Interviewer: The target is an acyl carrier protein from Streptomycetaceae: MAEQLTSERLFVILRECAGEDDAAASGDNRIDMEFTALGYDSLALLEATARVSREYGVEIPEEALADVKTPGQFLAVVNPLTAG

The starting binder is an antibody Fv: VH: DVQLQESGPSLVKPSQTLSLTCSVTGDSISSRFWSWIRKFPGNRLEYMGYVSFSGLTLYNPSLKSRISITRDTSKNQYYLDLNSVTTEDTATYYCANRGFRYWGQGTLVTVSA VL: DIVLTQSPATLSVTPGNSVSLSCRASQSIKIVLHWYQQKSHESPRLLIKFASQSVSGIPSRFSGSGSGTDFTLSINSVETEDFGMYFCQQRYDDLITFGGGTKLEIK

The two are predicted to dock like this:
Amino acid sequence: MAEQLTSERLFVILRECAGEDDAAASGDNRIDMEFTALGYDSLALLEATARVSREYGVEIPEEALADVKTPGQFLAVVNPLTAG
Amino acid sequence: DVQLQESGPSLVKPSQTLSLTCSVTGDSISSRFWSWIRKFPGNRLEYMGYVSFSGLTLYNPSLKSRISITRDTSKNQYYLDLNSVTTEDTATYYCANRGFRYWGQGTLVTVSA
Amino acid sequence: DIVLTQSPATLSVTPGNSVSLSCRASQSIKIVLHWYQQKSHESPRLLIKFASQSVSGIPSRFSGSGSGTDFTLSINSVETEDFGMYFCQQRYDDLITFGGGTKLEIK
Repeated sequence: MAEQLTSERLFVILRECAGEDDAAASGDNRIDMEFTALGYDSLALLEATARVSREYGVEIPEEALADVKTPGQFLAVVNPLTAG
Repeated sequence: DVQLQESGPSLVKPSQTLSLTCSVTGDSISSRFWSWIRKFPGNRLEYMGYVSFSGLTLYNPSLKSRISITRDTSKNQYYLDLNSVTTEDTATYYCANRGFRYWGQGTLVTVSA
Repeated sequence: DIVLTQSPATLSVTPGNSVSLSCRASQSIKIVLHWYQQKSHESPRLLIKFASQSVSGIPSRFSGSGSGTDFTLSINSVETEDFGMYFCQQRYDDLITFGGGTKLEIK
């Protein structure tokens, strides 16, 4: 198995892209919350996607993300692309 | 311990370009998104825009034709240029990270003939 | 643009009493609302994030509630250092906007 994008790593990337220093309180089910409800704008998502592509060596088609609204959905799109 | 400090002229004439510098210590500007905000007389706050860690920008549409936010990673600084200013641009200007946890102290810029 | 309307514009209170400040959004912003305090000649200070989440270093007398369009900042047992301006801010939309502010002053 190729290296998988974890939810922990994705939230680090998102935090860096949004400029947040503090994570949500522990126990939050943030992977099922919409990006907009977490406070991430379209440019932050674009930057995070580009960083994931570079770190994991994957091309993420723009259409693959068209219906992605949550971090969990993002992981579900990206991780099959990291699997050989 | 992230610290931000605005610098630049306190007086700018109408039709000129307002240029400000934010100097950042305690963190690399390549690791965060960085914003400019201004507060008008009467305490109204306006978000002006930000620059991403890769140098992309997002601007308030009301300012889009006049604003430029840039950075110099070697100096650990980012900048605001606001073109064609009028007296209505008189405000206290703040730099801040996009998360608004860290703010500069603010600098008053007066636009007057 | 998402408009945030704060009320009242000015709130006079005797120290030791409790107050509530209102922020209303022109459309749902879920919980992506933050509260800031700004005293004269100082930069804004983050008090509450995501409508109700505490911020490290902020006294527990500050709390927030609400979701959707109606949000409240509560200050229990107001202290003299609490007087100043209070702003709400939304980051739900690409364009960040602020409320017009509530001035908290001594009665």

Where is the site?

Designer: It spans the target's helical residues Cys17, Ala18, Thr36, Ala37 and much of Ser42 to Glu47, with neighbouring loops that carry Glu20, Asp28 and Asp41. Binder residues take H: or L: for heavy or light chain, target residues have no prefix, and numbering is sequential along each chain. All structures and outcomes here are computed predictions, untested by experiment.

Interviewer: Each trial is compared with the reference, the best design so far. The start has no reliable pose, so H:Arg98 in CDR-H3 has no known contacts. Would H:R98S make the complex more or less stable?

Designer: Less stable, by prediction, and the pose stays unresolved. Serine gives up a positive charge, which may matter against an acidic target.

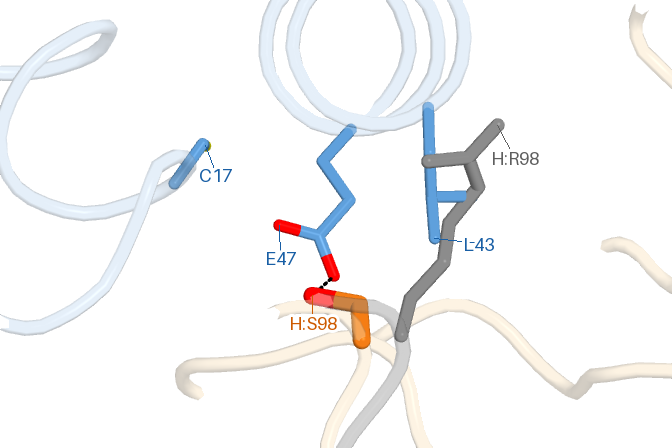
H:R98S near the target's Cys17, Leu43 and Glu47, with the old binder laid onto the new pose; in close-ups the old side chain is gray, the new one orange and target residues blue. Here and below, any dashes link polar atoms that lie close in one sampled model; a bond that most other predictions lack is treated as absent in the text.

Interviewer: L:Arg91 in CDR-L3 also has no known partner. Does L:R91T improve binding?

Designer: No, predicted binding declines. There is still no dependable pose, but again the lost charge is a plausible cause.

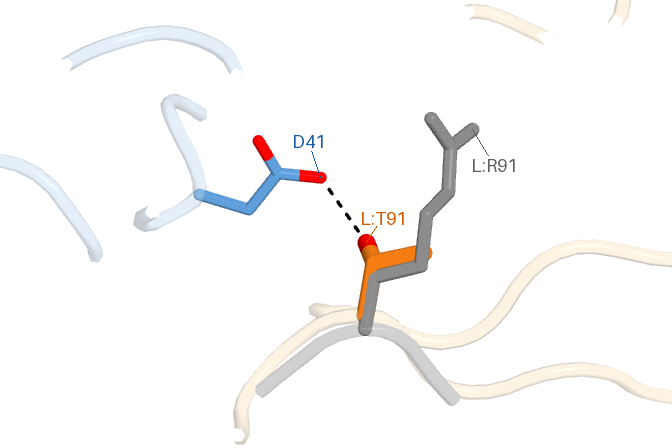
L:R91T near the target's Asp41, with the old binder laid onto the new pose.

Interviewer: Back to H:Arg98, its contacts still unknown. Tighter or looser after H:R98L?

Designer: Looser, as modelled, with no settled pose. A greasy side chain loses out just as a small polar one does, which suggests that charge matters here.

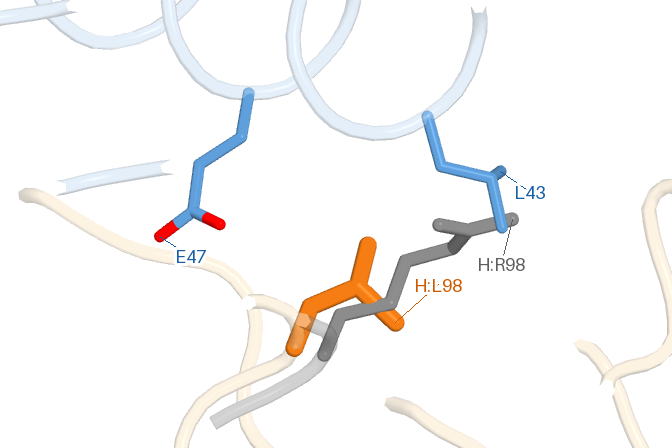
H:R98L near the target's Leu43 and Glu47, with the old binder laid onto the new pose.

Interviewer: Its neighbour H:Asn97 has no defined contacts either. Is binding better or worse with H:N97L?

Designer: Most likely neither, the prediction says. The leucine makes no consistent contact with the target, and the start remains the reference.

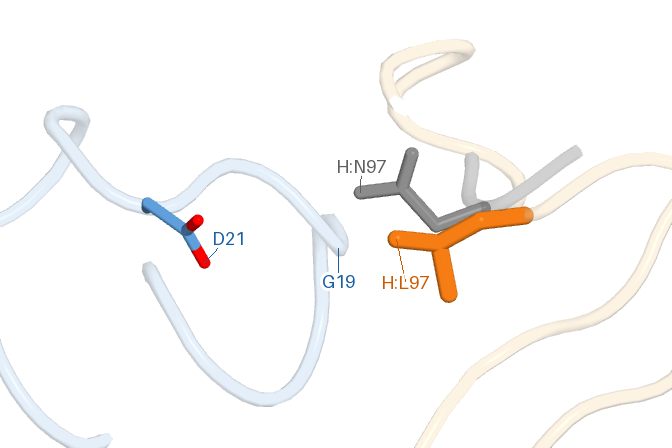
H:N97L with the target's Gly19 and Asp21.

Interviewer: H:L58F enlarges a CDR-H2 residue whose partners are unknown. Is the complex more or less stable?

Designer: It is predicted to be less stable. The ring may fit less well than leucine, but without a trustworthy pose that is a guess.

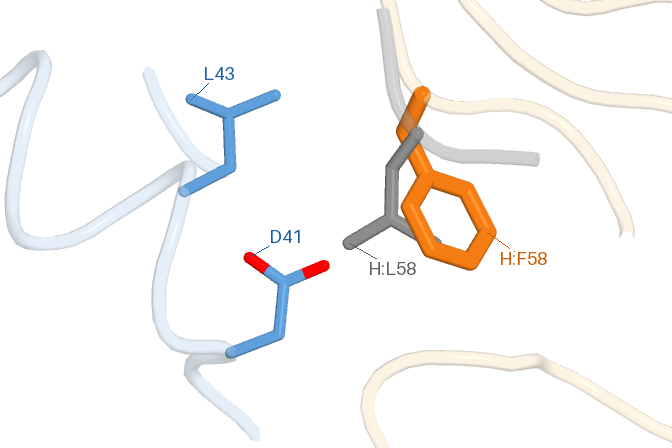
H:L58F with the target's Asp41 and Leu43.

Interviewer: H:R98K swaps the still unplaced H:Arg98 for lysine. Does binding improve?

Designer: Yes, predicted binding improves, and this becomes the reference. A pose emerges in which H:Lys98 forms a salt bridge with Asp41. Lysine keeps the charge, and its compact tip may fit more easily than arginine's broad one.

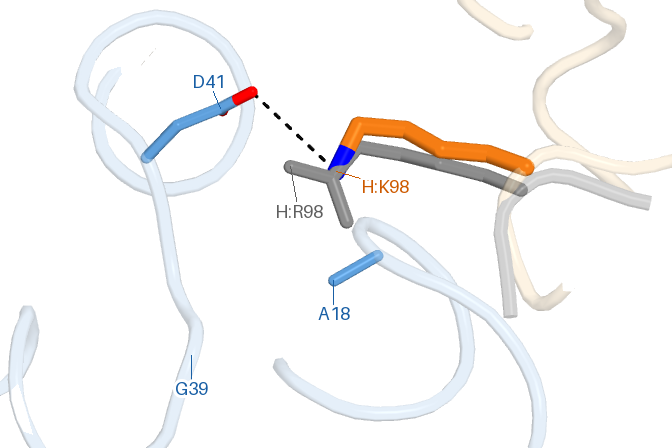
H:R98K with the target's Ala18, Gly39 and Asp41.

Interviewer: L:Asp93 in CDR-L3 has no stable contact with the target. Tighter or looser after L:D93G?

Designer: Tighter in the model, so it is carried forward. The glycine only grazes Asp41, while L:Gln53 gains a hydrogen bond to the backbone of Ser26. Removing an acid may ease repulsion, or glycine may let the loop relax.

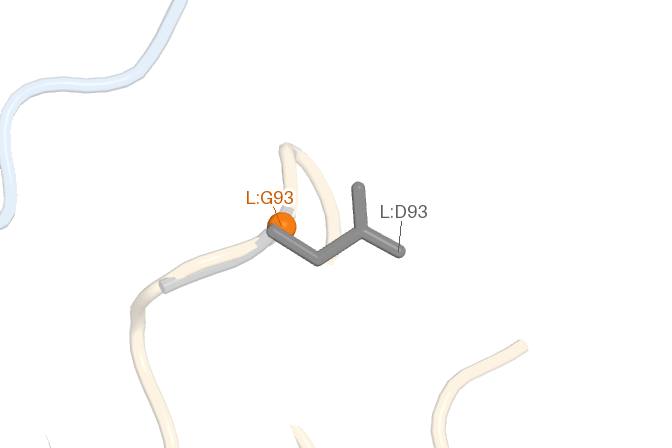
L:D93G, with no target residue close enough to be drawn.

Interviewer: H:Gly99 in CDR-H3 makes a backbone-to-backbone hydrogen bond with Gly19. Better or worse with H:G99Q?

Designer: Worse, most likely, and the predicted pose becomes uncertain. Two backbones this close probably leave little room for a side chain.

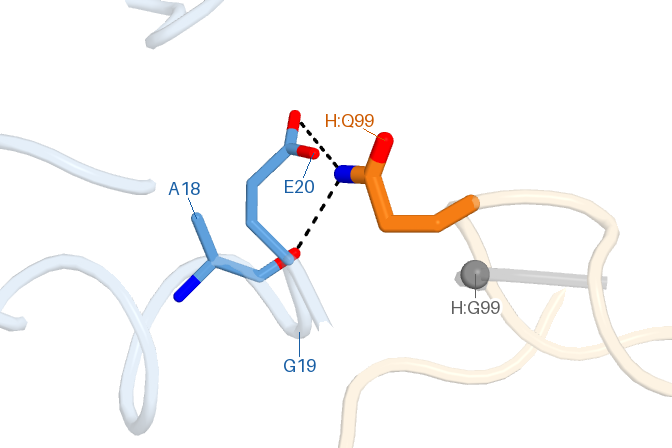
H:G99Q with the target's Ala18, Gly19 and Glu20.

Interviewer: This trial combines H:F33Y, H:Y50F and H:L58N. H:Phe33 in CDR-H1 lies against Cys17, Ala44 and Glu47. In CDR-H2, H:Tyr50 hydrogen-bonds to Asp41 and rests against it and Leu43, while H:Leu58 brushes both. More or less stable?

Designer: Far less stable, by prediction, with no reliable pose. The hydroxyl that bonds to Asp41 is gone and two hydrophobic positions become more polar. Any of these could hurt, and their effects cannot be separated.

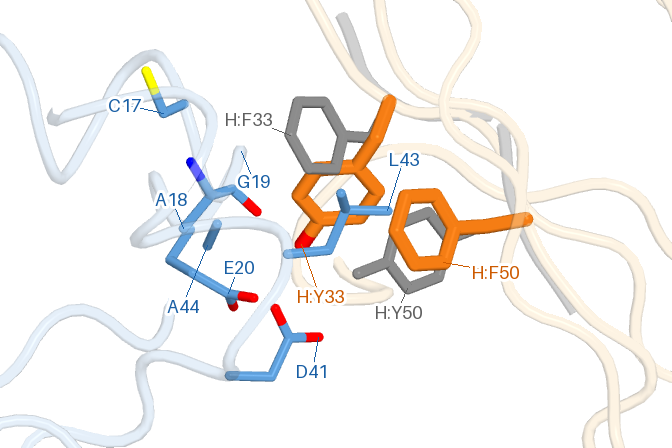
H:F33Y and H:Y50F laid onto the earlier pose, with target residues including Cys17, Asp41, Leu43 and Ala44.

Interviewer: L:Arg91 now lightly touches Ala23 and Gly39. Does L:R91K improve binding?

Designer: No, predicted binding is on a par, so arginine stays. The lysine forms a salt bridge with Glu20 for no net gain. Either positive residue seems to serve, unlike threonine.

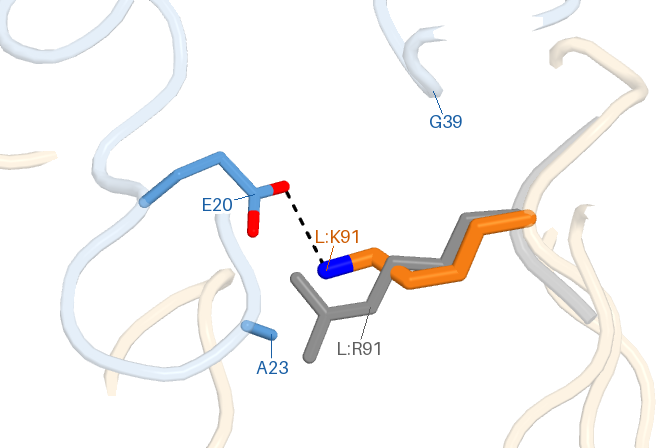
L:R91K with the target's Glu20, Ala23 and Gly39.

Interviewer: H:Arg32 in CDR-H1 forms a salt bridge with Asp21. Tighter or looser after H:R32G?

Designer: Neither, really, in the prediction, and the reference stands. The glycine backbone bonds to that of Glu16, H:Asn97 and H:Gly99 bond to the backbones of Glu20 and Asp22, and H:Phe33 meets Ala18. These gains may offset losing the salt bridge and the bonds from L:Gln53 to Ser26.

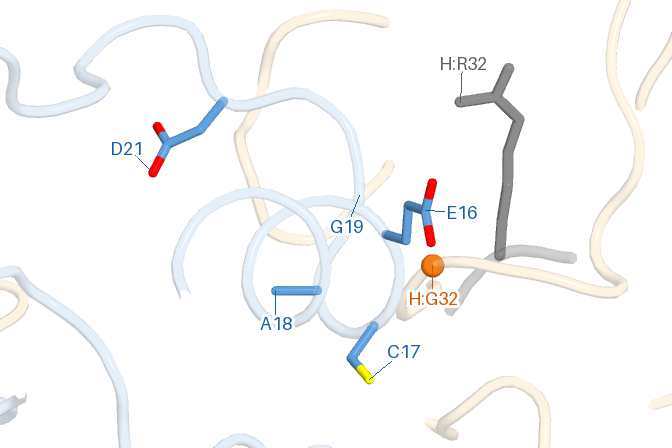
H:R32G with the target's Glu16, Gly19 and Asp21.

Interviewer: Take H:F53Y, H:K98I and L:Y92D together. H:Phe53 in CDR-H2 sits against Glu16 and Cys17, H:Lys98 pairs with Asp41, and L:Tyr92 in CDR-L3 leans on Thr36. Better or worse?

Designer: Much worse, the model expects, and the pose is no longer defined. Losing the charge at H:98 fits the earlier trials, but replacing a contacting ring with an acid, or adding a hydroxyl at H:53, could also contribute.

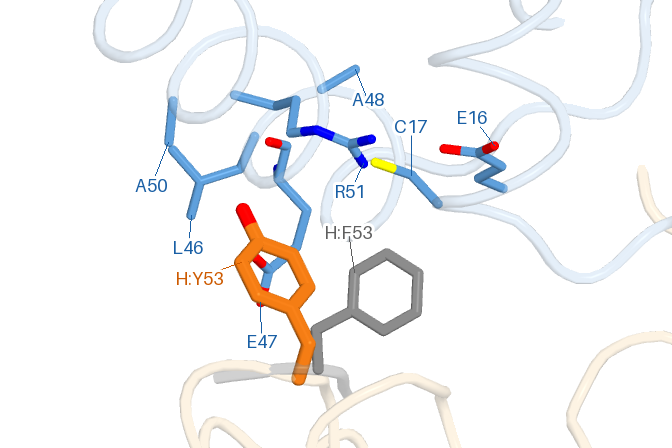
H:F53Y laid onto the earlier pose, with target residues including Glu16, Cys17 and Glu47.

Interviewer: L:Leu95 in CDR-L3 has no lasting target contact. Would L:L95D make the complex more or less stable?

Designer: More stable, as computed, and it joins the reference. The aspartate has no lasting contact either. H:Leu58 settles against Asp41, while three contacts go: L:Lys30 with Glu34, L:Phe50 with Ala25 and L:Gln53 with Ser26. This doesn't explain the gain, but it cautions against assuming that every added acid hurts.

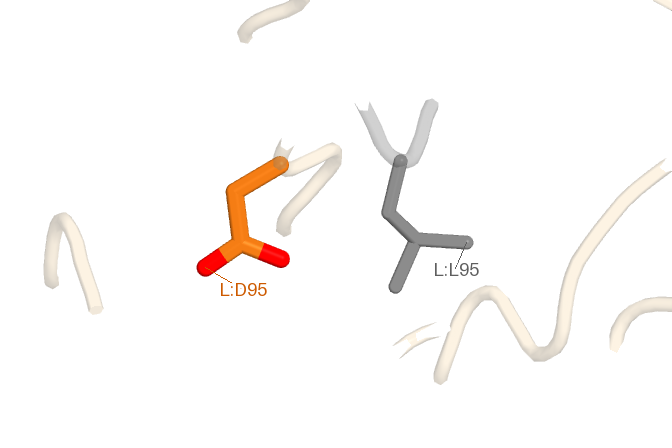
L:L95D, with no target residue near enough to be drawn.

Interviewer: H:Phe33 now lies against Cys17 and Glu47. Does H:F33L improve binding?

Designer: Yes, predicted binding improves, and the substitution is kept. Leucine rests on Ala18 and Gly19 instead, while H:Phe53 gains contact with Glu16 and L:Phe50 with Ala24. A smaller hydrophobic side chain may nestle better against these small target residues.

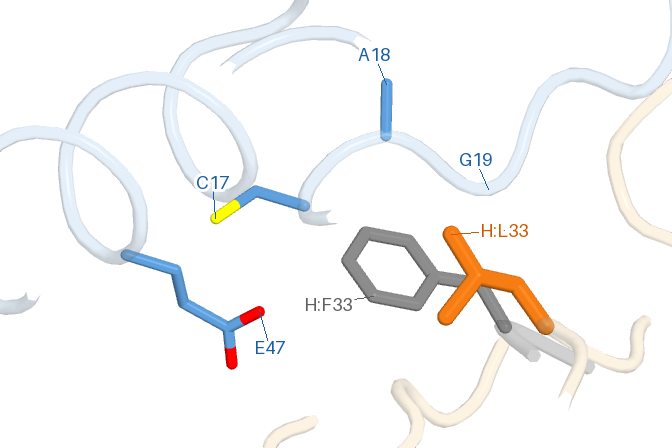
H:F33L with the target's Cys17, Ala18, Gly19 and Glu47.

Interviewer: Consider H:F53S, L:K30Y and L:F50G. H:Phe53 touches Glu16 and Cys17. L:Lys30 in CDR-L1 touches Ala37 and, in this reference, again pairs with Glu34. L:Phe50 in CDR-L2 lies against Ala24 and Leu38. Tighter or looser?

Designer: Tighter, by prediction, and all three are carried forward. L:Tyr30 hydrogen-bonds to Asp28 and lies across Met33 and Ala37, whereas H:Ser53 and L:Gly50 make no consistent contact. Tyrosine suits a hydrophobic patch edged by an acid, but removing the two phenylalanines may matter too, so no single substitution gets the credit.

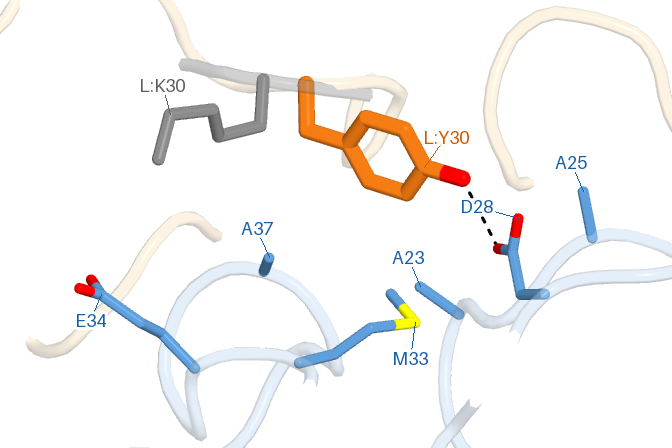
L:K30Y with target residues including Asp28, Met33, Glu34 and Ala37.

Interviewer: The salt bridge from H:Lys98 now goes to Glu20. Better or worse with H:K98P?

Designer: Far worse, according to the prediction. Proline merely rests on Gly19, L:Arg91 loses its own salt bridge to Glu20, and L:Tyr30 loses its bond to Asp28. The missing charge is a likely cause, and proline's rigidity may also distort the loop.

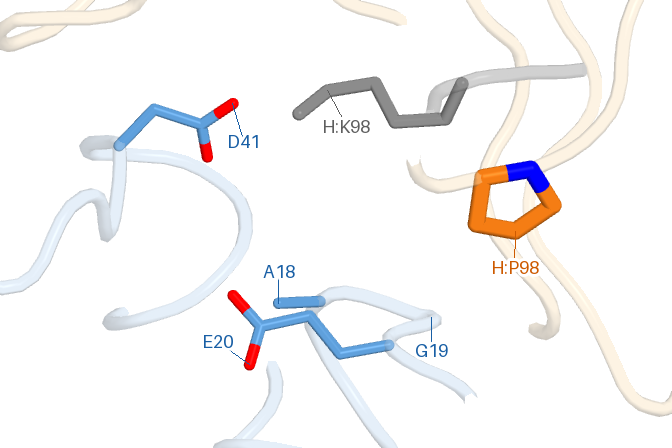
H:K98P with the target's Ala18, Gly19, Glu20 and Asp41.

Interviewer: What about H:L56F, H:L58M and L:R91Y? H:Leu56 in CDR-H2 contacts Leu43 and Glu47, H:Leu58 contacts Asp41 and Leu43, and L:Arg91 pairs with Glu20. More or less stable?

Designer: Much less stable, as modelled. The pose shifts, H:Phe56 and H:Met58 keep only Leu43, and L:Tyr91 lies against Gly39. Both salt bridges to Glu20 disappear, as do the hydrogen bonds from H:Ser54 to Glu47 and L:Tyr30 to Asp28. Lost charge and altered packing are both plausible causes, and this trial cannot tell them apart.

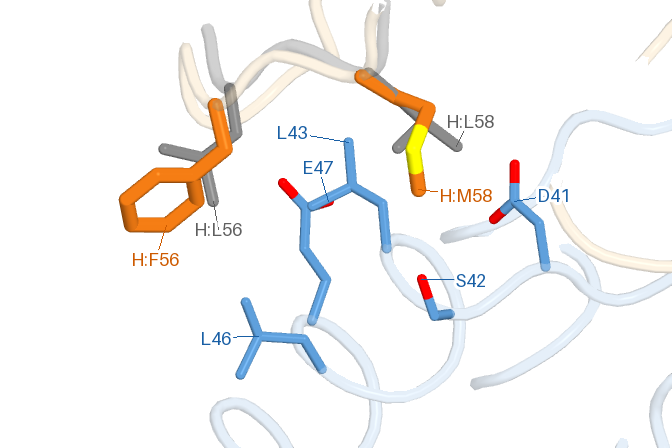
H:L58M and H:L56F with target residues including Asp41, Leu43 and Glu47.

Interviewer: H:Ser54 in CDR-H2 hydrogen-bonds to Glu47. Does H:S54T improve binding?

Designer: No, predicted binding is on a par, so serine stays. Threonine keeps the bond and adds some packing against Glu47, which suggests that the hydroxyl does the work and the methyl adds little.

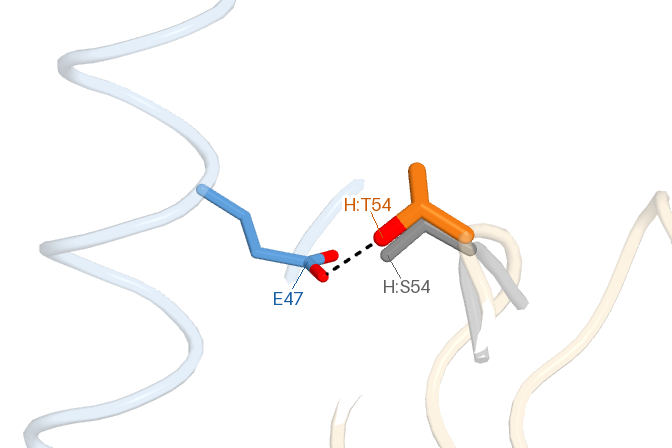
H:S54T with the target's Glu47.

Interviewer: Which design is best overall?

Designer: The one carrying H:F33L, H:F53S, H:R98K, L:K30Y, L:F50G, L:D93G and L:L95D. It is predicted to bind far better than the start, though confidence in its interface is only moderate.

Its sequence is: VH: DVQLQESGPSLVKPSQTLSLTCSVTGDSISSRLWSWIRKFPGNRLEYMGYVSSSGLTLYNPSLKSRISITRDTSKNQYYLDLNSVTTEDTATYYCANKGFRYWGQGTLVTVSA VL: DIVLTQSPATLSVTPGNSVSLSCRASQSIYIVLHWYQQKSHESPRLLIKGASQSVSGIPSRFSGSGSGTDFTLSINSVETEDFGMYFCQQRYGDDITFGGGTKLEIK

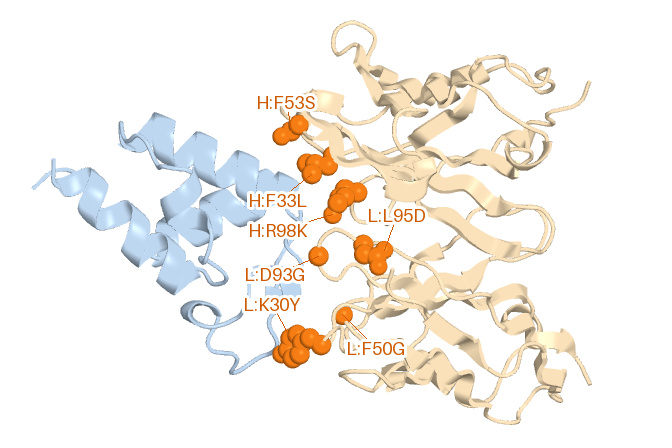
The whole final complex, with the target pale blue, the binder pale orange and side chains that differ from the start as orange spheres.

Interviewer: So what does this target want from a binder?

Designer: The predictions favor positive charge facing Glu20, with lysine at H:98 and arginine or lysine at L:91. They favor leucine at H:33 against Ala18 and Gly19, and room for a close backbone approach at H:99.

In the best model, hydroxyls meet the other acids: H:Tyr50 bonds to Asp41, H:Ser52 and H:Ser54 to Glu47, and L:Tyr30 to Asp28. Threonine also serves at H:54. H:Leu56 and H:Leu58 cover Leu43, while L:Tyr30, L:Ile31, L:Val32 and L:Tyr92 cover the patch formed by Ala23, Ala25, Met33, Thr36 and Ala37. L:Asp94 bonds to Ser42 despite lying near the like charge of Asp41. Several of these positions are never varied alone, so their roles rest on the modelled structure.

The predictions argue against neutral residues at H:98 or L:91, glutamine at H:99, phenylalanine at H:58 and aspartate at L:93. They favor charge in particular places over charge in general, since the salt bridge from H:Arg32 can go at no apparent cost and an acid at L:95 helps.